The target is the anti-sigma factor antagonist from Amycolatopsis acidicola.

Target sequence: MSEFDEVRSLPVRATDLLRVRREDSASVVVLHFTGDIDLSTAGFLAEQLRLAEESAAPPASLVADLEGVGFLGSAGLMVLARQQEQCERRGIPFLIVGSSRAVVRSIEMAGLETVLRVVPTIQEALAV

Starting antibody Fv, numbered sequentially along each chain: VH: QVQLQQSGPDVVRPGVSVKISCKGSGYNFDDYFMHWVKQSHAKSLEWIGVIFPFTGQPKYNQKFKGKAAITVDKSSSTAYLELARLTSEDSAIYYCASSPDIGLFEYWGQGTSVTVSS VL: DIVLTQSPATLSVTPGDSVSLSCRASQTVEDYLHWYQQKSHESPRLLIKYVSTLASGIPSRFSGSGSGTDFTLSINSVETEDFGMYFCQQADDLVLTFGAGTKLELK

Co-folded model of the target and the binder:
């Protein structure tokens, strides 16, 4: 009955923490991110996307679910743009799930709305 | 440390254009949003627009569309603000400001005074 | 555009006084509200980001509070170097806007 039941005593403000939950199926790898994507966490984002891409074989797709992301800064935007280029070279569809202000406005303000494929729900990402 | 160095003051006639520069140093220029802000004699601050140097794609306050053009030269780590068809209402101090955060003005240039004189 | 209304326009104080500066938004800006200080003949300086987080190097006598539409910058025991203009700024909308400022001056 018991799931993991971890009591964290007090992390120093989790503003720099980023966590991921991975879901794999025959046709898609989904990474669910929660936290902030800034300079201190962008490397973790990049590593998780790289690992998921390596385990995905065409025509499988890669989905980055950013609905749990409270901050998406410039370092994260750079990571997402580079991952899109990498996935294109391998013929792997790369989709971003995001409807929050933190995600949608960051991508738009950076001029990446024509480069990145952003959909508002995981259901839409899975229908591609 | 992050530094933003702007071009010197300009005194110009009505109807001409000016181009203000802002050179960034002490950080990876491509990775930070670059904003431009106008401060008039009433000391009010107005956001003009932003560019992300990695993409080179500016976004503007609608109020300044047709007046302002924001560009970057990544090879020299320099952002530019061009102001067209100047009138006396364009006389102000113009600041560049930078941050990895959208909508936050963490680092500021020293300001560039533009005076439109007939 | 989101209008930010700062009050009072001018606040005259003696060093050692504690003061509060108000910023009210025309609609909710959630916690996307920042504060800047501008001393005479200087560029603005970031004081507080996201309502209540002090920027690097800012003394702890500065604090921010509020939510939604009503925000406050507080200075506990004003020092002579604190005189100048204080601006709030919102980043909830794509169009970024500033308040008109509060001037903090020596009584």
């Amino acid at each position: 009955m018991s799931e993991f039941d971890e009591v964290r005593s007090l992390p120093v403000r989790a503003t720099d923490l980023l966590r991921v939950r991975r879901e794999d199926s025959a046709s898609v790898v989904v990474l669910h991110f929660t936290g902030d994507i800034d300079l201190s966490t962008a490397g973790f984002l990049a590593e998780q996307l790289r690992l998921a891409e390596e385990s995905a074989a065409p025509p499988a797709s890669l989905v980055a679910d950013l609905e749990g992301v409270g901050f998406l800064g410039s370092a994260g935007l750079m990571v997402l743009a580079r991952q899109q280029e990498q996935c294109e070279r391998r013929g792997i569809p790369f989709l971003i799930v995001g409807s929050s202000r933190a995600v949608v406005r960051s991508i738009e303000m950076a001029g990446l709305e024509t480069v990145l494929r952003v959909v508002p729900t995981i259901q839409e990402a899975l229908a591609v | 440390q992050v530094q933003l160095q702007q071009s010197g003051p300009d005194v110009v006639r009505p109807g001409v254009s000016v181009k203000i520069s802002c050179k960034g140093s002490g950080y990876n220029f491509d990775d930070y949003f670059m904003h431009w802000v106008k401060q008039s004699h009433a000391k009010s601050l107005e956001w003009i627009g932003v560019i992300f140097p990695f993409t080179g794609q500016p976004k503007y306050n609608q109020k300044f569309k047709g007046k302002a053009a924001i560009t970057v030269d990544k090879s020299s780590s320099t952002a530019y603000l061009e102001l067209a068809r100047l009138t006396s209402e364009d006389s102000a101090i113009y600041y560049c400001a930078s941050s990895p955060d959208i909508g936050l003005f963490e680092y500021w240039g020293q300001g560039t005074s533009v005076t439109v004189s007939s | 555009d989101i209008v930010l209304t700062q009050s009072p326009a001018t606040l005259s104080v003696t060093p050692g006084d504690s003061v509060s500066l108000s910023c009210r938004a025309s609609q909710t800006v959630e916690d996307y509200l920042h504060w800047y200080q501008q001393k005479s003949h200087e560029s603005p300086r970031l004081l507080i980001k996201y309502v209540s987080t002090l920027a690097s190097g800012i003394p702890s006598r500065f604090s921010g509070s509020g939510s939604g539409t009503d925000f406050t910058l507080s200075i506990n025991s004003v020092e002579t170097e604190d005189f100048g203009m204080y601006f709030c700024q919102q980043a909830d909308d794509l169009v970024l806007t500033f308040g008109a400022g509060t001037k903090l001056e020596l009584k």

All structures, and all verdicts on whether binding rose, fell or held, were computed rather than measured.

The first candidate combined VH F54I with VL Y50T. F54 had rested against target M78 and A81, while Y50 only grazed target F71. This sequence was predicted to bind far more loosely than the start. I54 kept M78 but lost A81, and T50 made no steady contact. Isoleucine may have lacked the reach to cover both helix residues, though the two changes weren't separated.

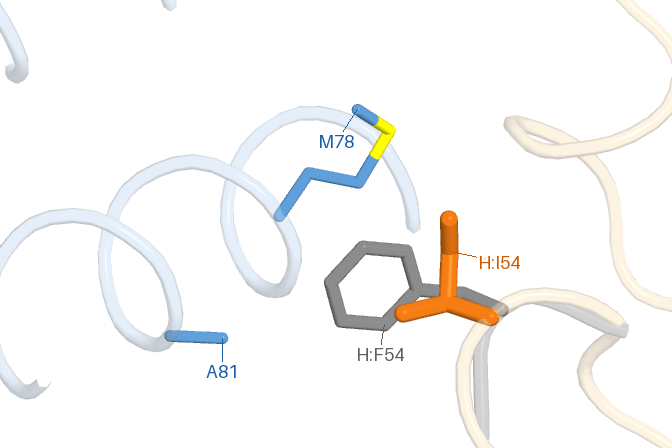
VH F54I beside target M78 and A81, with the old side chain gray, the new one orange and the target blue. These views use one predicted model apiece and draw its polar contacts as dashes; some don't hold up in repeat predictions, and the text doesn't count them.

Next came VH I102H with VL Y32M. I102 had lain against target R105, S106 and M109; Y32 had no stable partner. I'd call the pair a predicted winner, and it became the running best. H102 kept the same neighbours, while VH W47, VL L94 and VL L96 all gained contact with target M109. VL D92 lost a backbone hydrogen bond to target R101. M32 had no stable partner either, so the benefit may have come indirectly, from better enclosure of the target methionine.

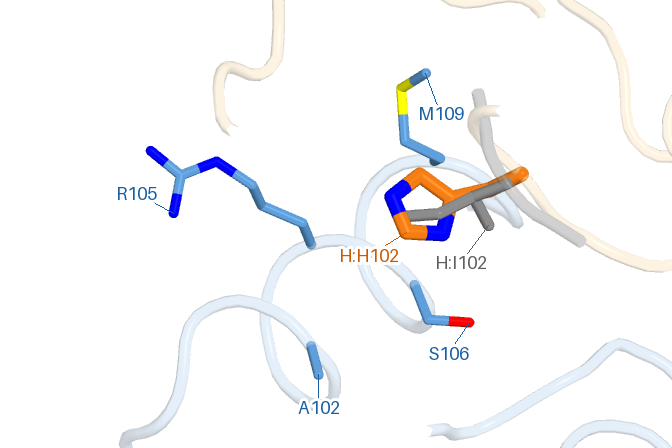
VH I102H with target A102, R105, S106 and M109.

VH P100F was tried with VL D93N. P100 had shared a backbone hydrogen bond with target S74, and D93 brushed target R105. The changes left the modelled hold looser than the running best's. Both contacts survived, so they don't explain the drop; the added ring found nothing new to touch.

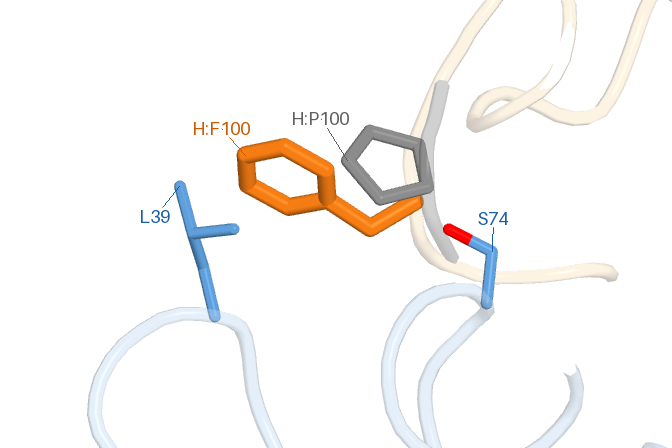
VH P100F with target L39 and S74.

VH F33Y and VL L94V followed. F33 had sat among target S74, L77, M109 and A110, and L94 against target R105, E108 and M109. Predicted binding was about as tight as before. Y33 kept M109 and A110 and hydrogen-bonded to the target S106 backbone, VH H102 also bonded to S106, and V94 reached only R105. New polar contacts may have offset the lost packing.

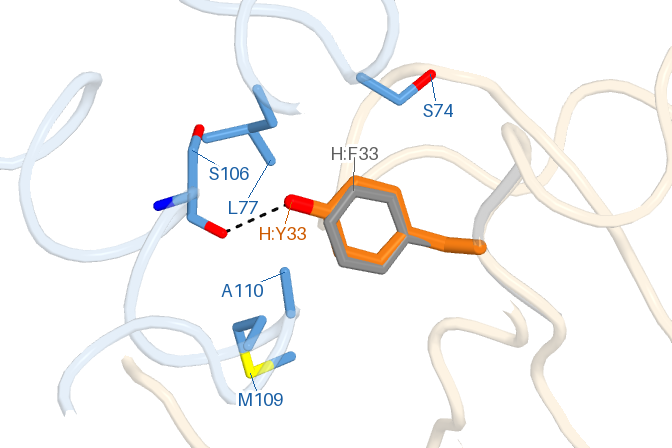
VH F33Y with target S74, L77, S106, M109 and A110, the old binder overlaid on the new pose.

Another candidate carried VH D31E, VH P100E and VL Y50H. Both VH residues had bonded to target S74 through their backbones, D31 also touched target M78, and Y50 skimmed target F71. I'd call this a computed win, and all three changes were carried forward. E31 kept the old contacts, E100 added a hydrogen bond to the backbone of target L39, H50 made no lasting contact, and VL M32 now met target A102. The added contacts plausibly helped, but no single change can take the credit.

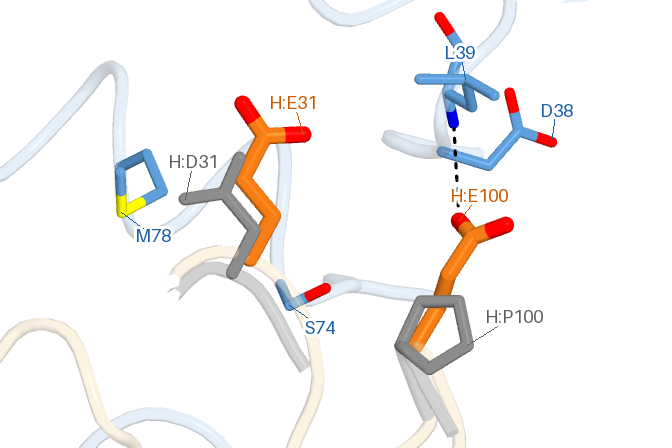
VH P100E and D31E with target D38, L39, S74 and M78.

VH F33Y returned alongside VH F52L and VL L94P. F52 had covered target S74, M78 and A110, while F33 and L94 both touched target M109. The set left the predicted hold roughly as it was. Y33 traded target L77 for the S106 backbone bond, L52 lost M78, and P94 kept only target R105. Packing around M109 thinned, perhaps balanced by new contacts from VH Y32 and E100 to target L39 and D38, respectively.

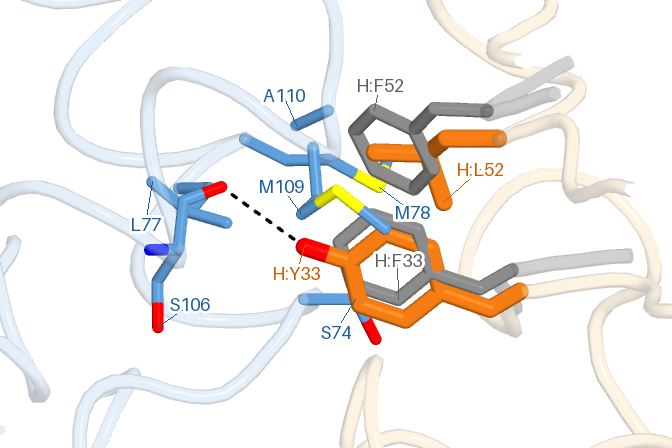
VH F33Y and F52L with target S74, L77, M78, S106, M109 and A110.

VH F52L was then combined with VH T55N and VL A55M. Near F52's patch, T55 had bonded to the target A110 backbone and touched L112; A55 had no steady contact. This sequence was expected to bind with much the same tightness. L52 swapped target M78 for L77, N55 kept threonine's contacts and added a bond to the target G111 backbone, and M55 stayed unengaged. Leucine and asparagine apparently preserved the needed hydrophobic and polar roles.

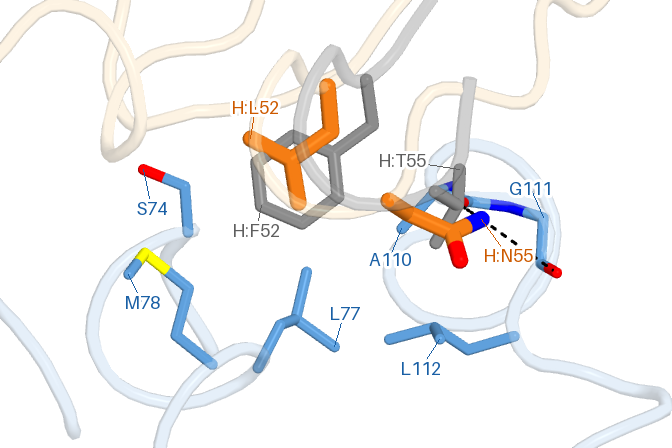
VH F52L and T55N with target S74, L77, M78, A110, G111 and L112.

VH F33T and VL L96I altered two residues touching target M109, with F33 also spanning S74, L77 and A110. I'd call this a heavy loser for predicted binding. I96 still reached M109, but T33 merely grazed S74. VH K59 also lost M109, and VH H102 lost target R105. Removing the ring probably left a hollow between the target's helices.

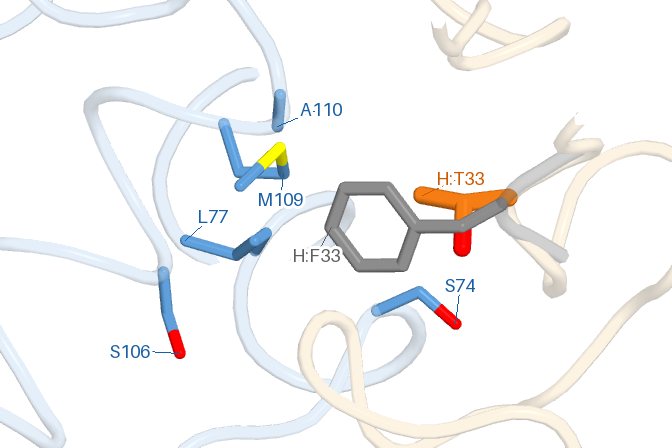
VH F33T with target S74, L77, S106, M109 and A110.

The next changes were all in VH: F52Y, E100D and H102Y. On the target, F52 had contacted S74, M78 and A110, E100 had bonded to L39 and S74, and H102 lay along R105, S106 and M109. The trio left the computed hold looser. Y52 exchanged M78 for L77 and bonded to the S74 backbone, D100 lost the L39 bond, and Y102 kept histidine's partners. The bulkier tyrosines may have fitted less well, but the contacts identified no clear culprit.

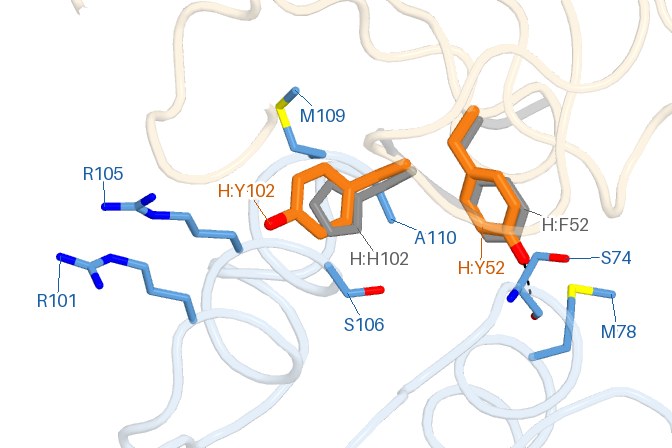
VH F52Y and H102Y with target S74, M78, R101, R105, S106, M109 and A110.

VH F52L next came with VL D92N and D93G. F52 had its usual patch, D92 formed a salt bridge to target R101 and a backbone bond to R105, and D93 brushed R105. The sequence was predicted to bind about equally tightly. L52 retained only target A110, N92 and G93 made backbone bonds to R101 and R105 respectively, and VL L94 lost target E108 and M109. The salt bridge seemed dispensable.

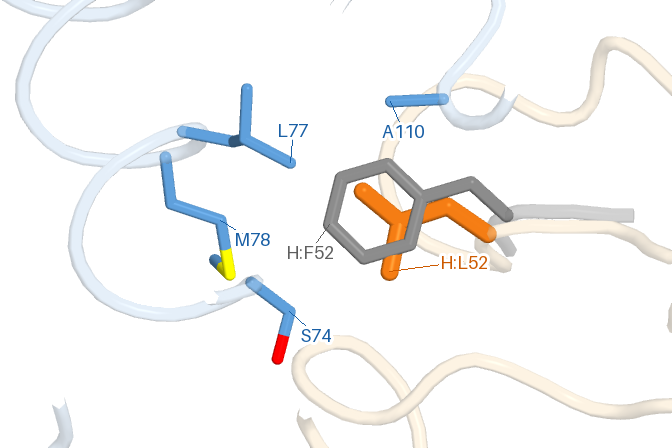
VH F52L with target S74, L77, M78 and A110.

VH T55S, VH E100R and VL D92N replaced polar partners of target A110, L39 and R101, respectively. I'd call them neutral for modelled binding. S55 preserved threonine's contacts, and N92 again gave up the salt bridge. R100 leaned on L39, kept the backbone bond to target S74 and added another bond to it. Tolerance of this charge reversal suggested that VH 100 didn't need an acid.

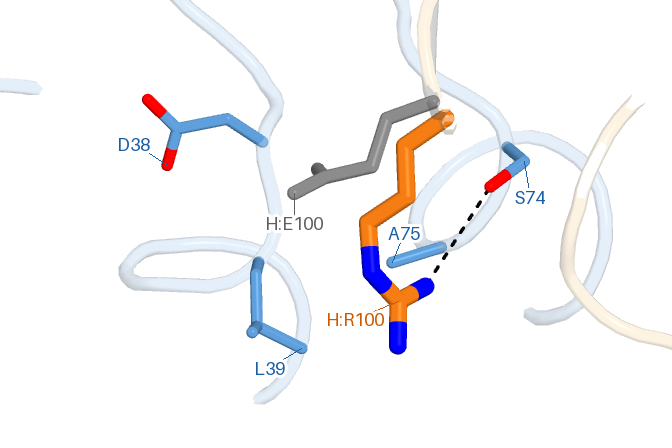
VH E100R with target D38, L39, S74 and A75.

VH F33Y and F52L were also tried with VL L94V. Both rings had touched target S74 and A110, and L94 reached target R105, E108 and M109. The changes left the expected hold essentially where it was. Y33 again traded target L77 for the S106 backbone bond, L52 lost target M78, and V94 lost M109. Modest trimming seemed tolerable with a ring still at VH 33.

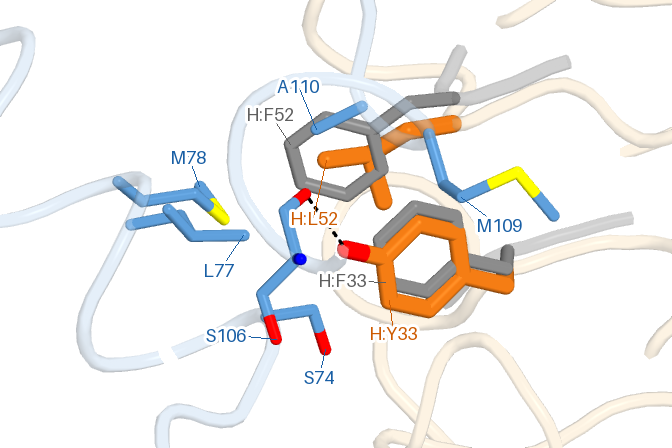
VH F33Y and F52L near target S74, L77, M78, S106, M109 and A110.

VH E100D and VL D92Y changed the acids that had engaged target L39 and R101. Computed binding stayed about as tight. D100 lost L39 but kept its backbone bond to target S74. Y92 lay against R101, with backbone bonds to it and to target R105, while VL D93 gained a salt bridge to R105, possibly compensating for the one lost.

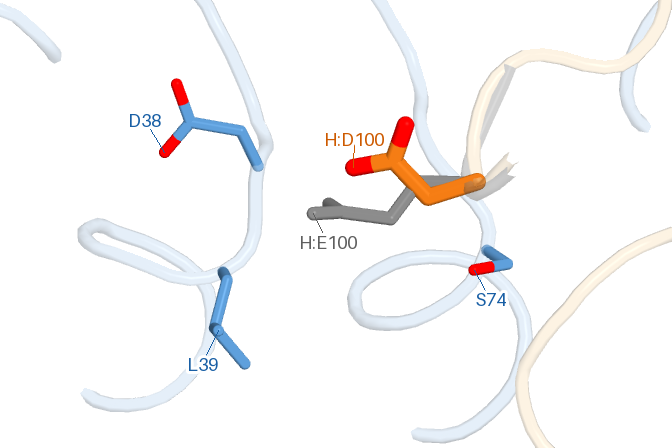
VH E100D with target D38, L39 and S74.

VH F33I and F54L replaced the ring over target S74, L77, M109 and A110 and the ring over target M78 and A81. I'd call the pair a predicted loser by a wide margin. I33 scarcely reached S74, L54 lost A81, and VH F52, K59 and H102 each lost a partner. Hydrophobicity alone apparently couldn't replace broad aromatic surfaces, though each position's share was unclear.

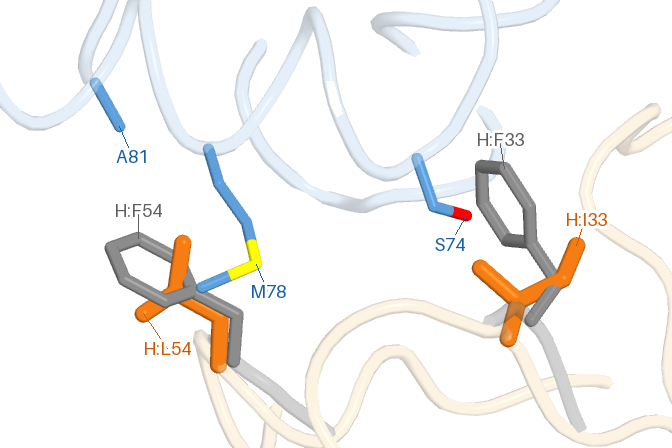
VH F33I and F54L with target S74, M78 and A81, the old binder overlaid on the new pose.

VH E31D, T55M and D101N came together. E31 had contacted target S74 and M78, T55 target A110 and L112, and D101 target F71. They left the predicted hold looser than the running best's. D31 and N101 kept those contacts, but M55 lost the A110 hydrogen bond, and VH K59 slipped off target M109. Methionine's lack of a side-chain donor was a plausible cause, since serine and asparagine had both kept the bond.

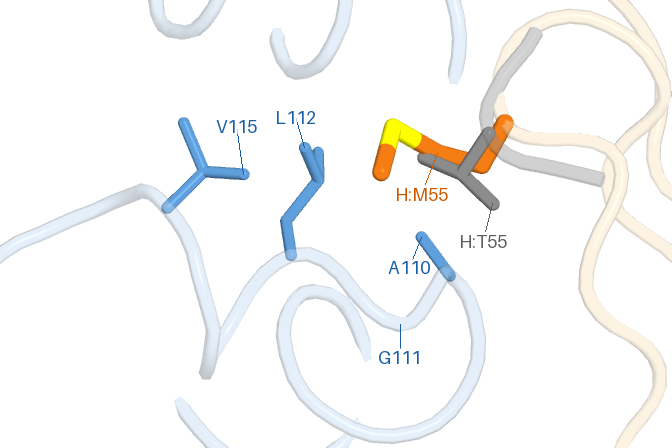
VH T55M with target A110, G111, L112 and V115.

The overall best was the fifth candidate, carrying VH D31E, P100E and I102H with VL Y32M and Y50H. It was predicted to bind far better than the start, with a confidently modelled interface.

Final sequence: VH: QVQLQQSGPDVVRPGVSVKISCKGSGYNFDEYFMHWVKQSHAKSLEWIGVIFPFTGQPKYNQKFKGKAAITVDKSSSTAYLELARLTSEDSAIYYCASSEDHGLFEYWGQGTSVTVSS VL: DIVLTQSPATLSVTPGDSVSLSCRASQTVEDMLHWYQQKSHESPRLLIKHVSTLASGIPSRFSGSGSGTDFTLSINSVETEDFGMYFCQQADDLVLTFGAGTKLELK

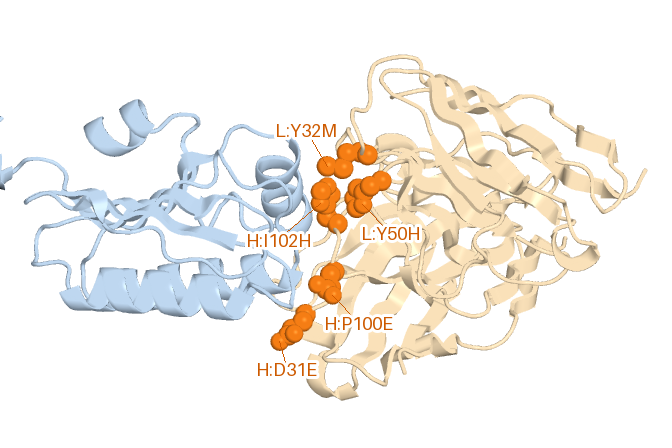
The final complex, with the target pale blue, the binder pale orange and side chains that differ from the start as orange spheres.

For this target, the predictions favored broad hydrophobic cover of the helical surface around S74, L77, M78, A81, M109 and A110. That meant phenylalanine or tyrosine at VH 33, phenylalanine at VH 54, and phenylalanine or leucine at VH 52. In the best design, target M109 was further enclosed by VH W47, V50, K59 and H102 and VL L94 and L96.

Around that core, they favored a small hydrogen-bond donor at VH 55 for the target A110 backbone, and a polar residue at VH 100, whose backbone met target S74. VL 92 and 94 were more forgiving. Above all, the predictions argued against non-aromatic replacements at VH 33 and 54, and more tentatively against methionine at VH 55, phenylalanine at VH 100 and paired tyrosines at VH 52 and 102, although none of these changes was tested alone.